Client: The target is heptaprenyl pyrophosphate synthase subunit A from Macrococcus: MSFYERFLNDIDQLKKRYPFFEMIQVNQDILAQTKLLDLDDQTKCAILAIDTSMRMQDMVDDSNKDRYVLSTDLLSALFYRYLASPFQQTQYQVLTECVARQNELKQLYSQSNDPVVKEKIDNIFVTPFMA

The starting nanobody, numbered sequentially along its chain, is: QVQLVESGGGLVQPGGRLRLSCAASGFDISRYFTQWYRQSPGTERELVAAIFSIGNYTDYGDSVKGRFTISRDNAKTTVYLEMNSLKPEDTATYYCSAIKGALAYWGRGTQVTVSS

Computed backbone of the complex, before any changes:
Amino acid sequence: MSFYERFLNDIDQLKKRYPFFEMIQVNQDILAQTKLLDLDDQTKCAILAIDTSMRMQDMVDDSNKDRYVLSTDLLSALFYRYLASPFQQTQYQVLTECVARQNELKQLYSQSNDPVVKEKIDNIFVTPFMA
Amino acid sequence: QVQLVESGGGLVQPGGRLRLSCAASGFDISRYFTQWYRQSPGTERELVAAIFSIGNYTDYGDSVKGRFTISRDNAKTTVYLEMNSLKPEDTATYYCSAIKGALAYWGRGTQVTVSS
């Protein structure tokens, strides 16, 4: 079973347990890049969970607030579950630093609209693992 | 200092009740997805209850539905687990966690023992 099939199975379980749960499509560029990384499957699944969660958080508006906030809570919990079985201290530290850095870059982007900054935001969770 | 501390565990007879507390310091727990887990020796950890970061939406493990209640007191920055009709099978170490995005805090656990 590929890491992506494992991820989608876990998403299907969330949908079964939580009728409100919804998730946007996994970003196809991030999925393609993640497949090529020299990482274990749980870390790859963690990347998909947190990347998708952060993109959904950016899409929150009055029409989807309850659903998206609740759904991103579940995706964040799934991210930790992937990194805890077994605990991946290095990957955990790298990915949590990526979240902090992405938030800084989003602030910068809101002021500048710089496409170079946008590219860094879009790839933040795969960039640290590229050679 | 940022931390979560569980308390309220102890020894109780079957049919009894306890209230566990998960007290946050250094952050506002009302904005966090908070979960209670439990683990007995020789078993895997089990989800007991969860309260979401908004709307007081909650979830419970099948074995505790109707007996346990999770709640939040934002004024005291504490999440509670009210445990009623306790059974010997509820004997475990109970842990809380609080999650927001990539941030997570875990407590050290509190022991609950249900025996006659």

Consultant: All structures and binding outcomes here are predictions, with no experiment behind them.

Client: What does D59Y do in the nanobody's CDR2?

Consultant: It is predicted to be strongly deleterious. D59 forms a salt bridge with target R17 and a hydrogen bond to target Y18. The candidate has no reliable pose, but losing the charge that pairs with R17 is a likely cause.

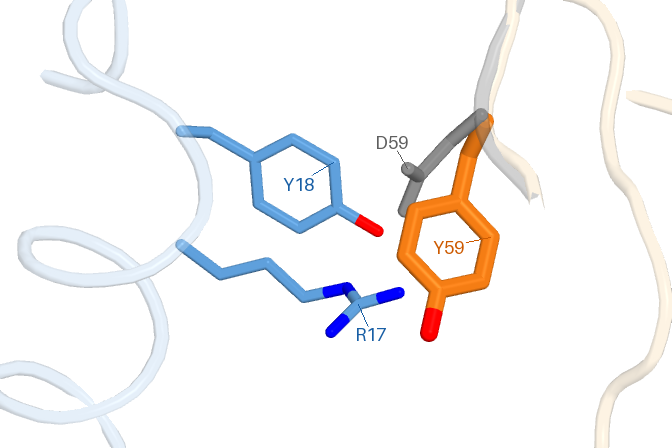
D59Y laid onto the earlier pose beside target R17 and Y18, with the old side chain gray, the new one orange and target residues blue. Throughout, dashed lines are the polar contacts of just the one model drawn; the text counts only contacts that most of the models share.

Client: What about F33R in CDR1 with I54V in CDR2?

Consultant: The pair is predicted to be deleterious. F33 rests against target D73 and A77, and I54 against target D66, V69 and L70. The candidate cannot be placed with confidence, and neither substitution can be singled out.

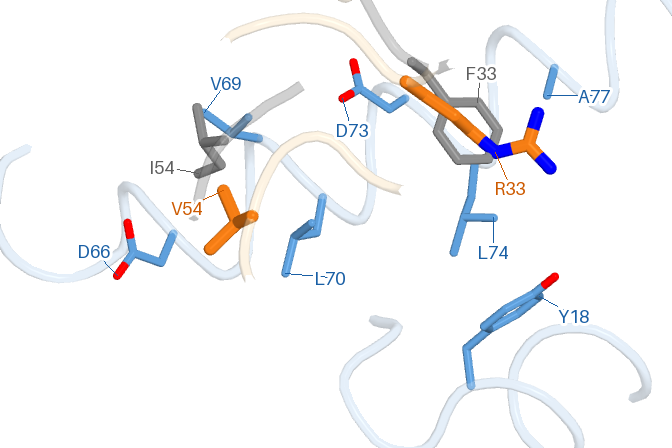
F33R and I54V near target D66, V69, L70, D73 and A77.

Client: And A102K in CDR3?

Consultant: The prediction is strongly deleterious. A102 nestles against target T96 and V99, while its backbone hydrogen-bonds to target Y80. No dependable pose emerges for lysine, which may be too long and charged for this spot.

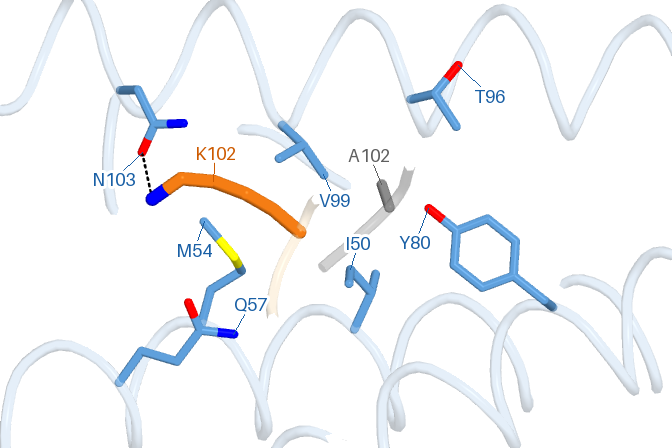
A102K near target Y80, T96 and V99.

Client: How does A104S, also in CDR3, fare?

Consultant: It is predicted to be neutral. Serine still touches target Y80, but trades alanine's backbone hydrogen bond there for a bond to target Y92. The exchange seems to even out, and the starting design remains the reference.

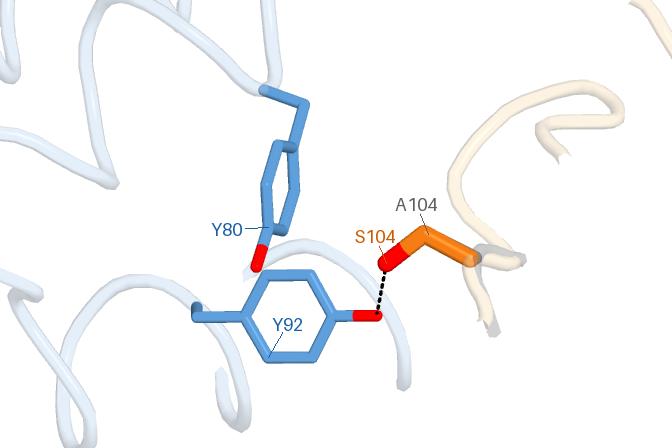
A104S beside target Y80 and Y92.

Client: What happens with F33I?

Consultant: That is predicted to be deleterious. The candidate's pose is uncertain, but a branched side chain may not cover target D73 and A77 as the flat ring does. Being hydrophobic is apparently not enough.

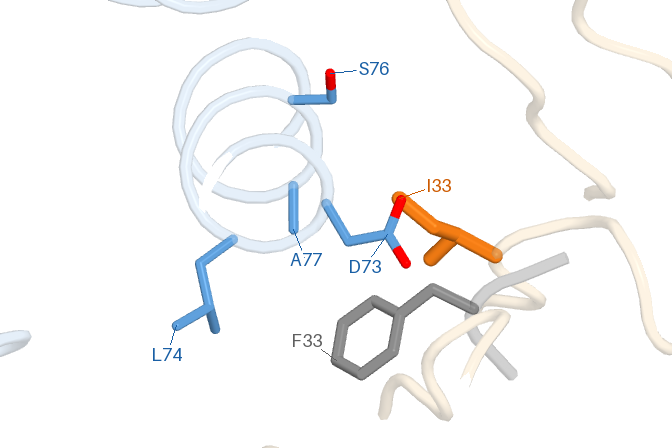
F33I near target D73, L74 and A77.

Client: And F52R in CDR2?

Consultant: It comes out as strongly deleterious in the prediction. F52 sits among target Y18, F20, L70, D73 and L74. Arginine yields no trustworthy pose, and this mostly hydrophobic patch probably suits a charge poorly, even with D73 nearby.

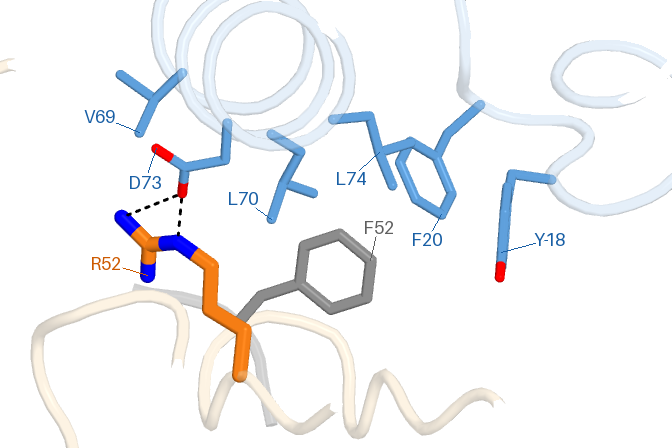
F52R among target Y18, F20, L70, D73 and L74.

Client: What does I54V do alone?

Consultant: It is predicted to be beneficial and becomes the reference. Of isoleucine's target contacts, the smaller valine keeps only D66. Elsewhere, binder F33 reaches target L74 and the G101 backbone bonds to target D73, while binder F52, S53 and I99 each lose a contact. These shifts don't clearly explain the gain, but the result points to F33R as the problem in the earlier pair.

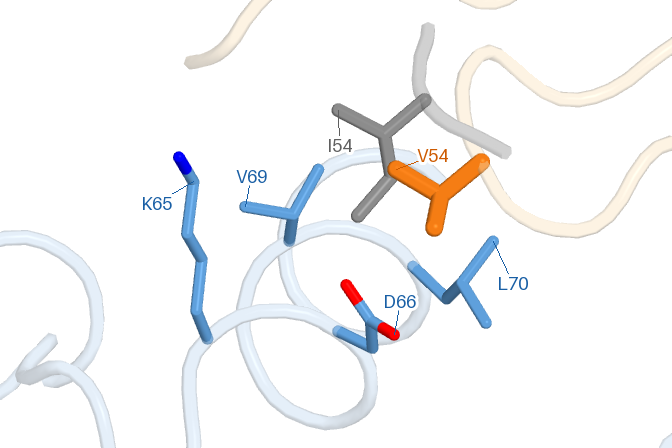
I54V beside target D66, V69 and L70.

Client: How about F52Y with I99D in CDR3?

Consultant: Together they are predicted to be strongly deleterious, and their pose is unresolved. F52 occupies the hydrophobic patch, and I99 leans on target A77. Both substitutions add polarity at nonpolar contacts, so either could be responsible.

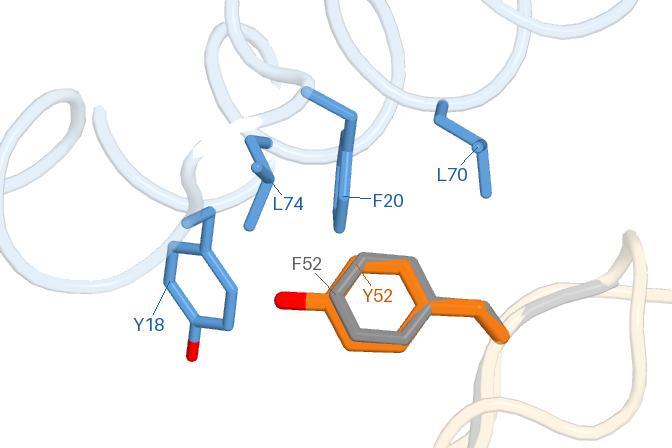
F52Y laid onto the earlier pose near target Y18, F20, L70 and L74.

Client: And A104L?

Consultant: Leucine is predicted to be beneficial, and joins V54 in the reference. It keeps alanine's contact with target Y80 and adds a backbone hydrogen bond to it. Binder L103 now meets target T96 and V99, and I99 meets target S76, though F33 loses target L74 and G101 loses its bonds to target D73 and S76. Leucine may seat CDR3 better against the aromatic ring.

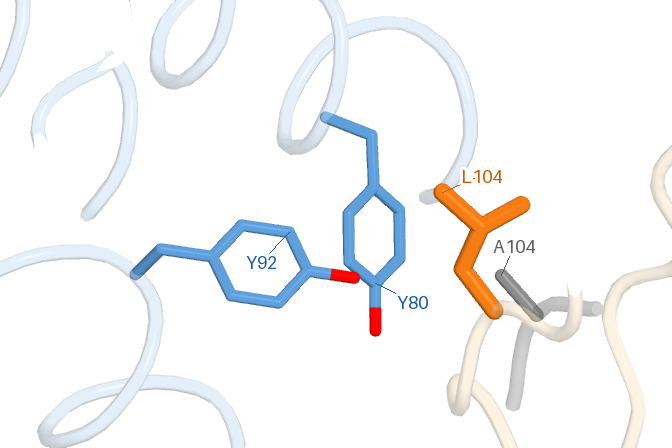
A104L beside target Y80 and Y92.

Client: What about F52Y with Y57N, both in CDR2?

Consultant: This candidate is predicted to be strongly deleterious. Y52 holds target L70 and L74 but loses Y18, F20 and D73. N57 only grazes target F20 and L70, which Y57 covers. Thinner packing over this patch is the likely cost, though the share of each substitution is unclear.

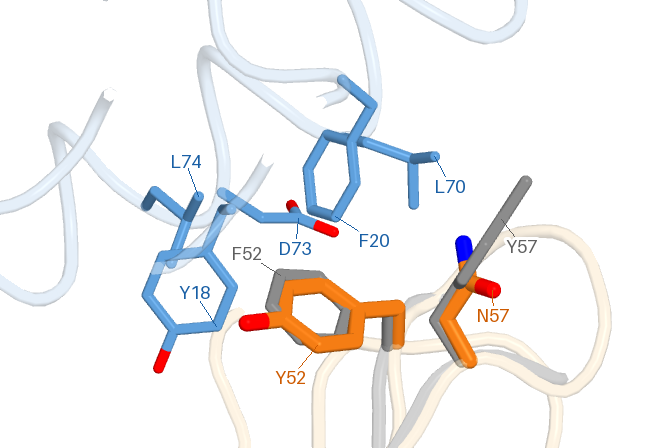
F52Y and Y57N near target Y18, F20, L70, D73 and L74.

Client: And S53E in CDR2 with L104F?

Consultant: The predicted effect is deleterious. Binder S53 hydrogen-bonds to target D73 through both backbone and side chain, whereas E53 touches target V69 and brings a negative charge close to D73. F104 stays against target Y80, but its backbone bond moves to target Y92, and binder A102 loses its bond to Y80. Repulsion, a displaced CDR3 or both could be at work.

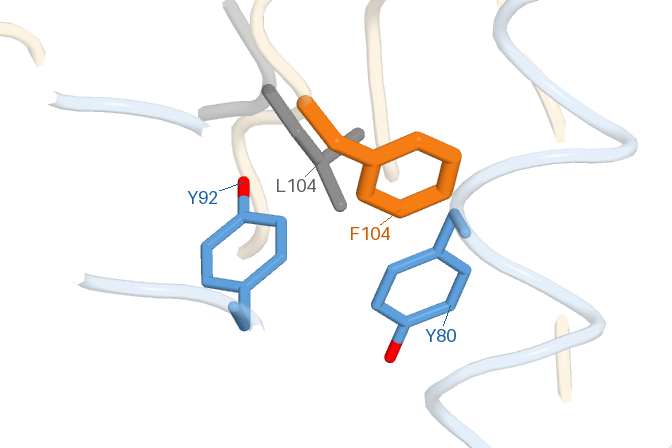
L104F beside target Y80 and Y92.

Client: What does F52Y do by itself?

Consultant: Alone, it is predicted to be strongly deleterious. Tyrosine gains a hydrogen bond to target Y18 and still touches L74, but gives up F20, L70 and D73. The hydroxyl seems to pull the ring out of place, and this substitution could account for both pairs containing it.

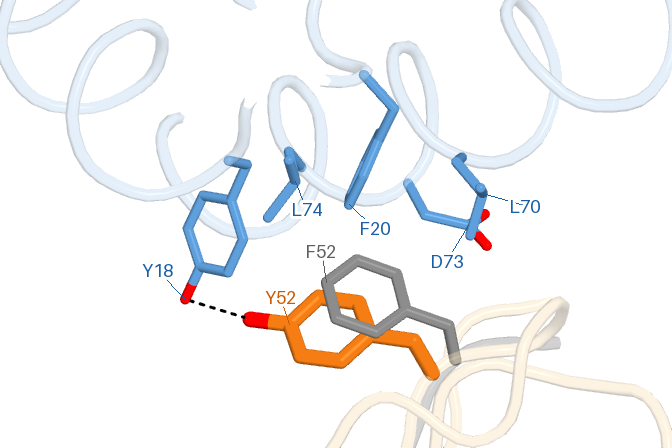
F52Y among target Y18, F20, L70, D73 and L74.

Client: And L104W?

Consultant: Tryptophan is predicted to be strongly deleterious. It lies against target A77 and Y80, but the backbone bonds to Y80 from binder positions 102 and 104 both disappear. The ring is probably too bulky to let the loop sit close.

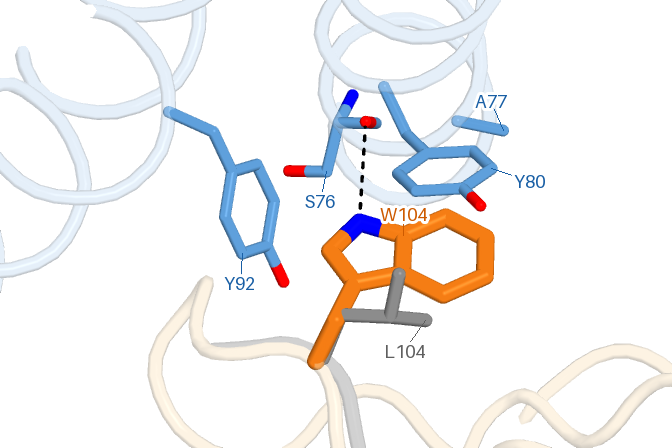
L104W near target S76, A77, Y80 and Y92.

Client: How does F33Y with L104A fare?

Consultant: That combination is predicted to be deleterious. Y33 adds target L74 to the D73 and A77 contacts, while A104 lacks leucine's backbone bond to target Y80. Among other shifts, binder S53 loses a bond to D73 and L103 leaves target T96. Undoing a helpful substitution may be explanation enough, so tyrosine's own effect remains uncertain.

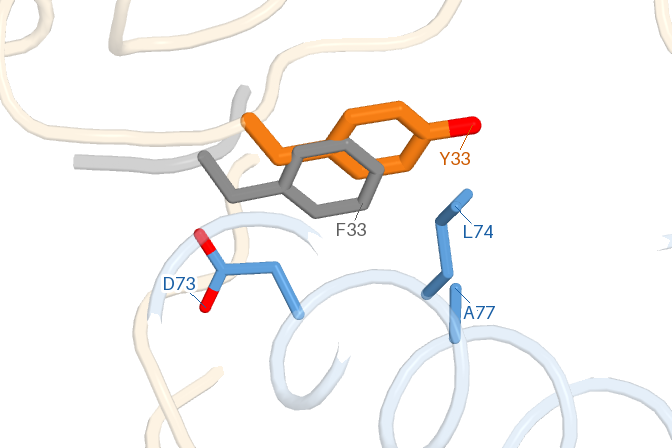
F33Y beside target D73, L74 and A77.

Client: What about G101S in CDR3?

Consultant: It is predicted to be beneficial, and the reference now carries V54, S101 and L104. Glycine and serine both merely brush target V99 and N103, so the contacts offer no explanation. Serine may make the loop less flexible.

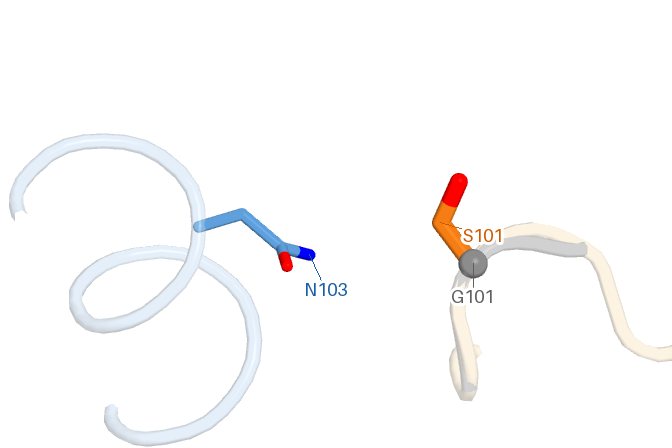
G101S near target N103.

Client: And Y57H?

Consultant: The prediction is neutral, so the reference keeps Y57. Histidine covers target F20 and L70 as tyrosine does, suggesting that either flat ring serves here.

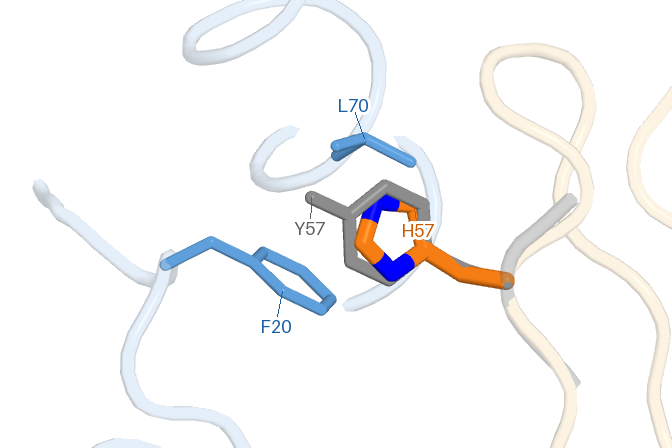
Y57H beside target F20 and L70.

Client: What do S53R and I99M do together?

Consultant: They are predicted to be neutral and are not carried forward. R53 replaces serine's hydrogen bonds to target D73 with a salt bridge, and touches target V69. M99 keeps isoleucine's contacts with target S76 and A77 and adds Y80. Both may be tolerated, or one may offset the other.

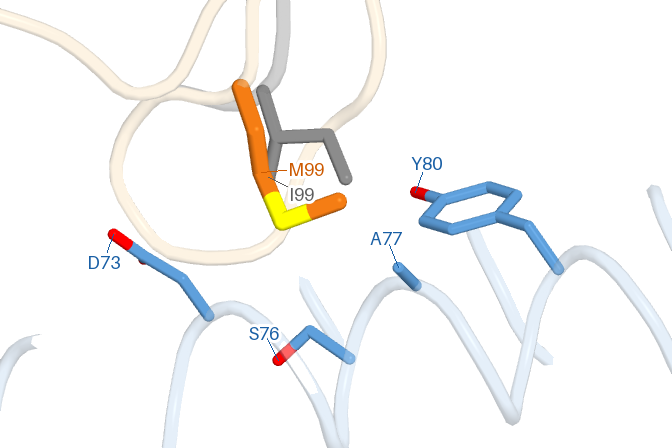
I99M near target D73, S76, A77 and Y80.

Client: And V54I with S101D?

Consultant: This pair is predicted to be beneficial and becomes the reference. In this background valine touches target V69 and L70, and isoleucine adds D66. Where serine only brushes the target, D101 makes a backbone hydrogen bond to N103, and binder A102 gains target M54. The earlier gain from I54V hints that D101 matters more, but nothing isolates it.

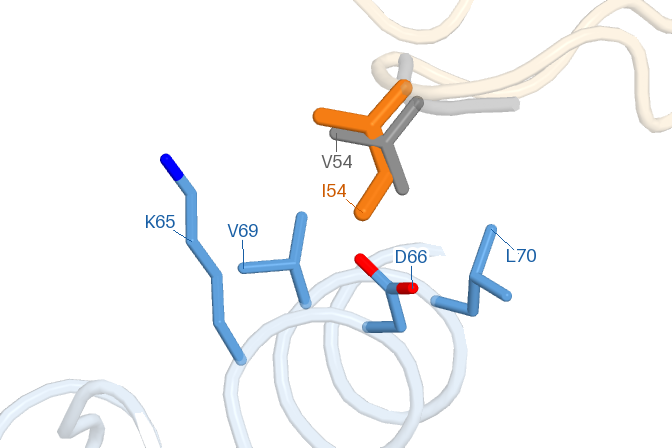
V54I beside target K65, D66, V69 and L70.

Client: Which design is best overall?

Consultant: That last candidate, which is predicted to be far better than the start and has a confidently modelled interface. With I54 restored, it differs only by G101D and A104L: QVQLVESGGGLVQPGGRLRLSCAASGFDISRYFTQWYRQSPGTERELVAAIFSIGNYTDYGDSVKGRFTISRDNAKTTVYLEMNSLKPEDTATYYCSAIKDALLYWGRGTQVTVSS

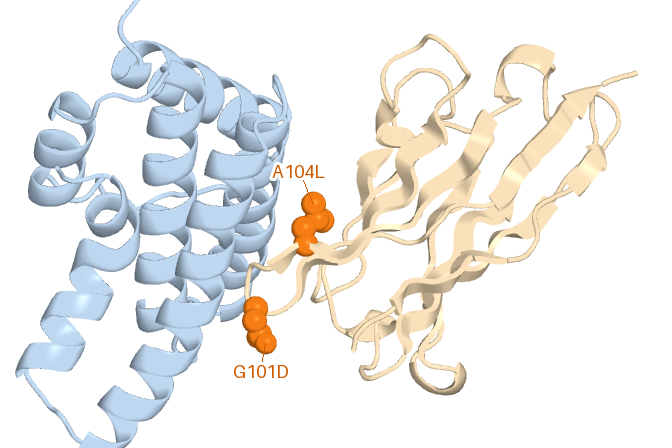
The final complex, with the target pale blue, the binder pale orange and side chains that differ from the start as orange spheres.

Client: So what does this target want from a binder?

Consultant: The predictions favor covering the target's Y18, F20, L70 and L74 patch with phenylalanine at binder position 52 and a flat ring at 57. Around it, they favor D59 opposite target R17, F33 over target D73 and A77, and valine or isoleucine at 54. At 53, serine hydrogen-bonds to D73, and arginine may be tolerated.

In CDR3, they favor a hydrophobic residue at 99, aspartate or serine at 101, a small residue at 102, L103 against target T96 and V99, and leucine at 104, with the backbone bonded to target Y80.

They disfavor tyrosine or arginine at 52, tyrosine at 59, isoleucine at 33, lysine at 102 and tryptophan at 104. Arginine at 33, acids at 53 or 99, asparagine at 57 and phenylalanine at 104 are also suspect, though seen only in pairs.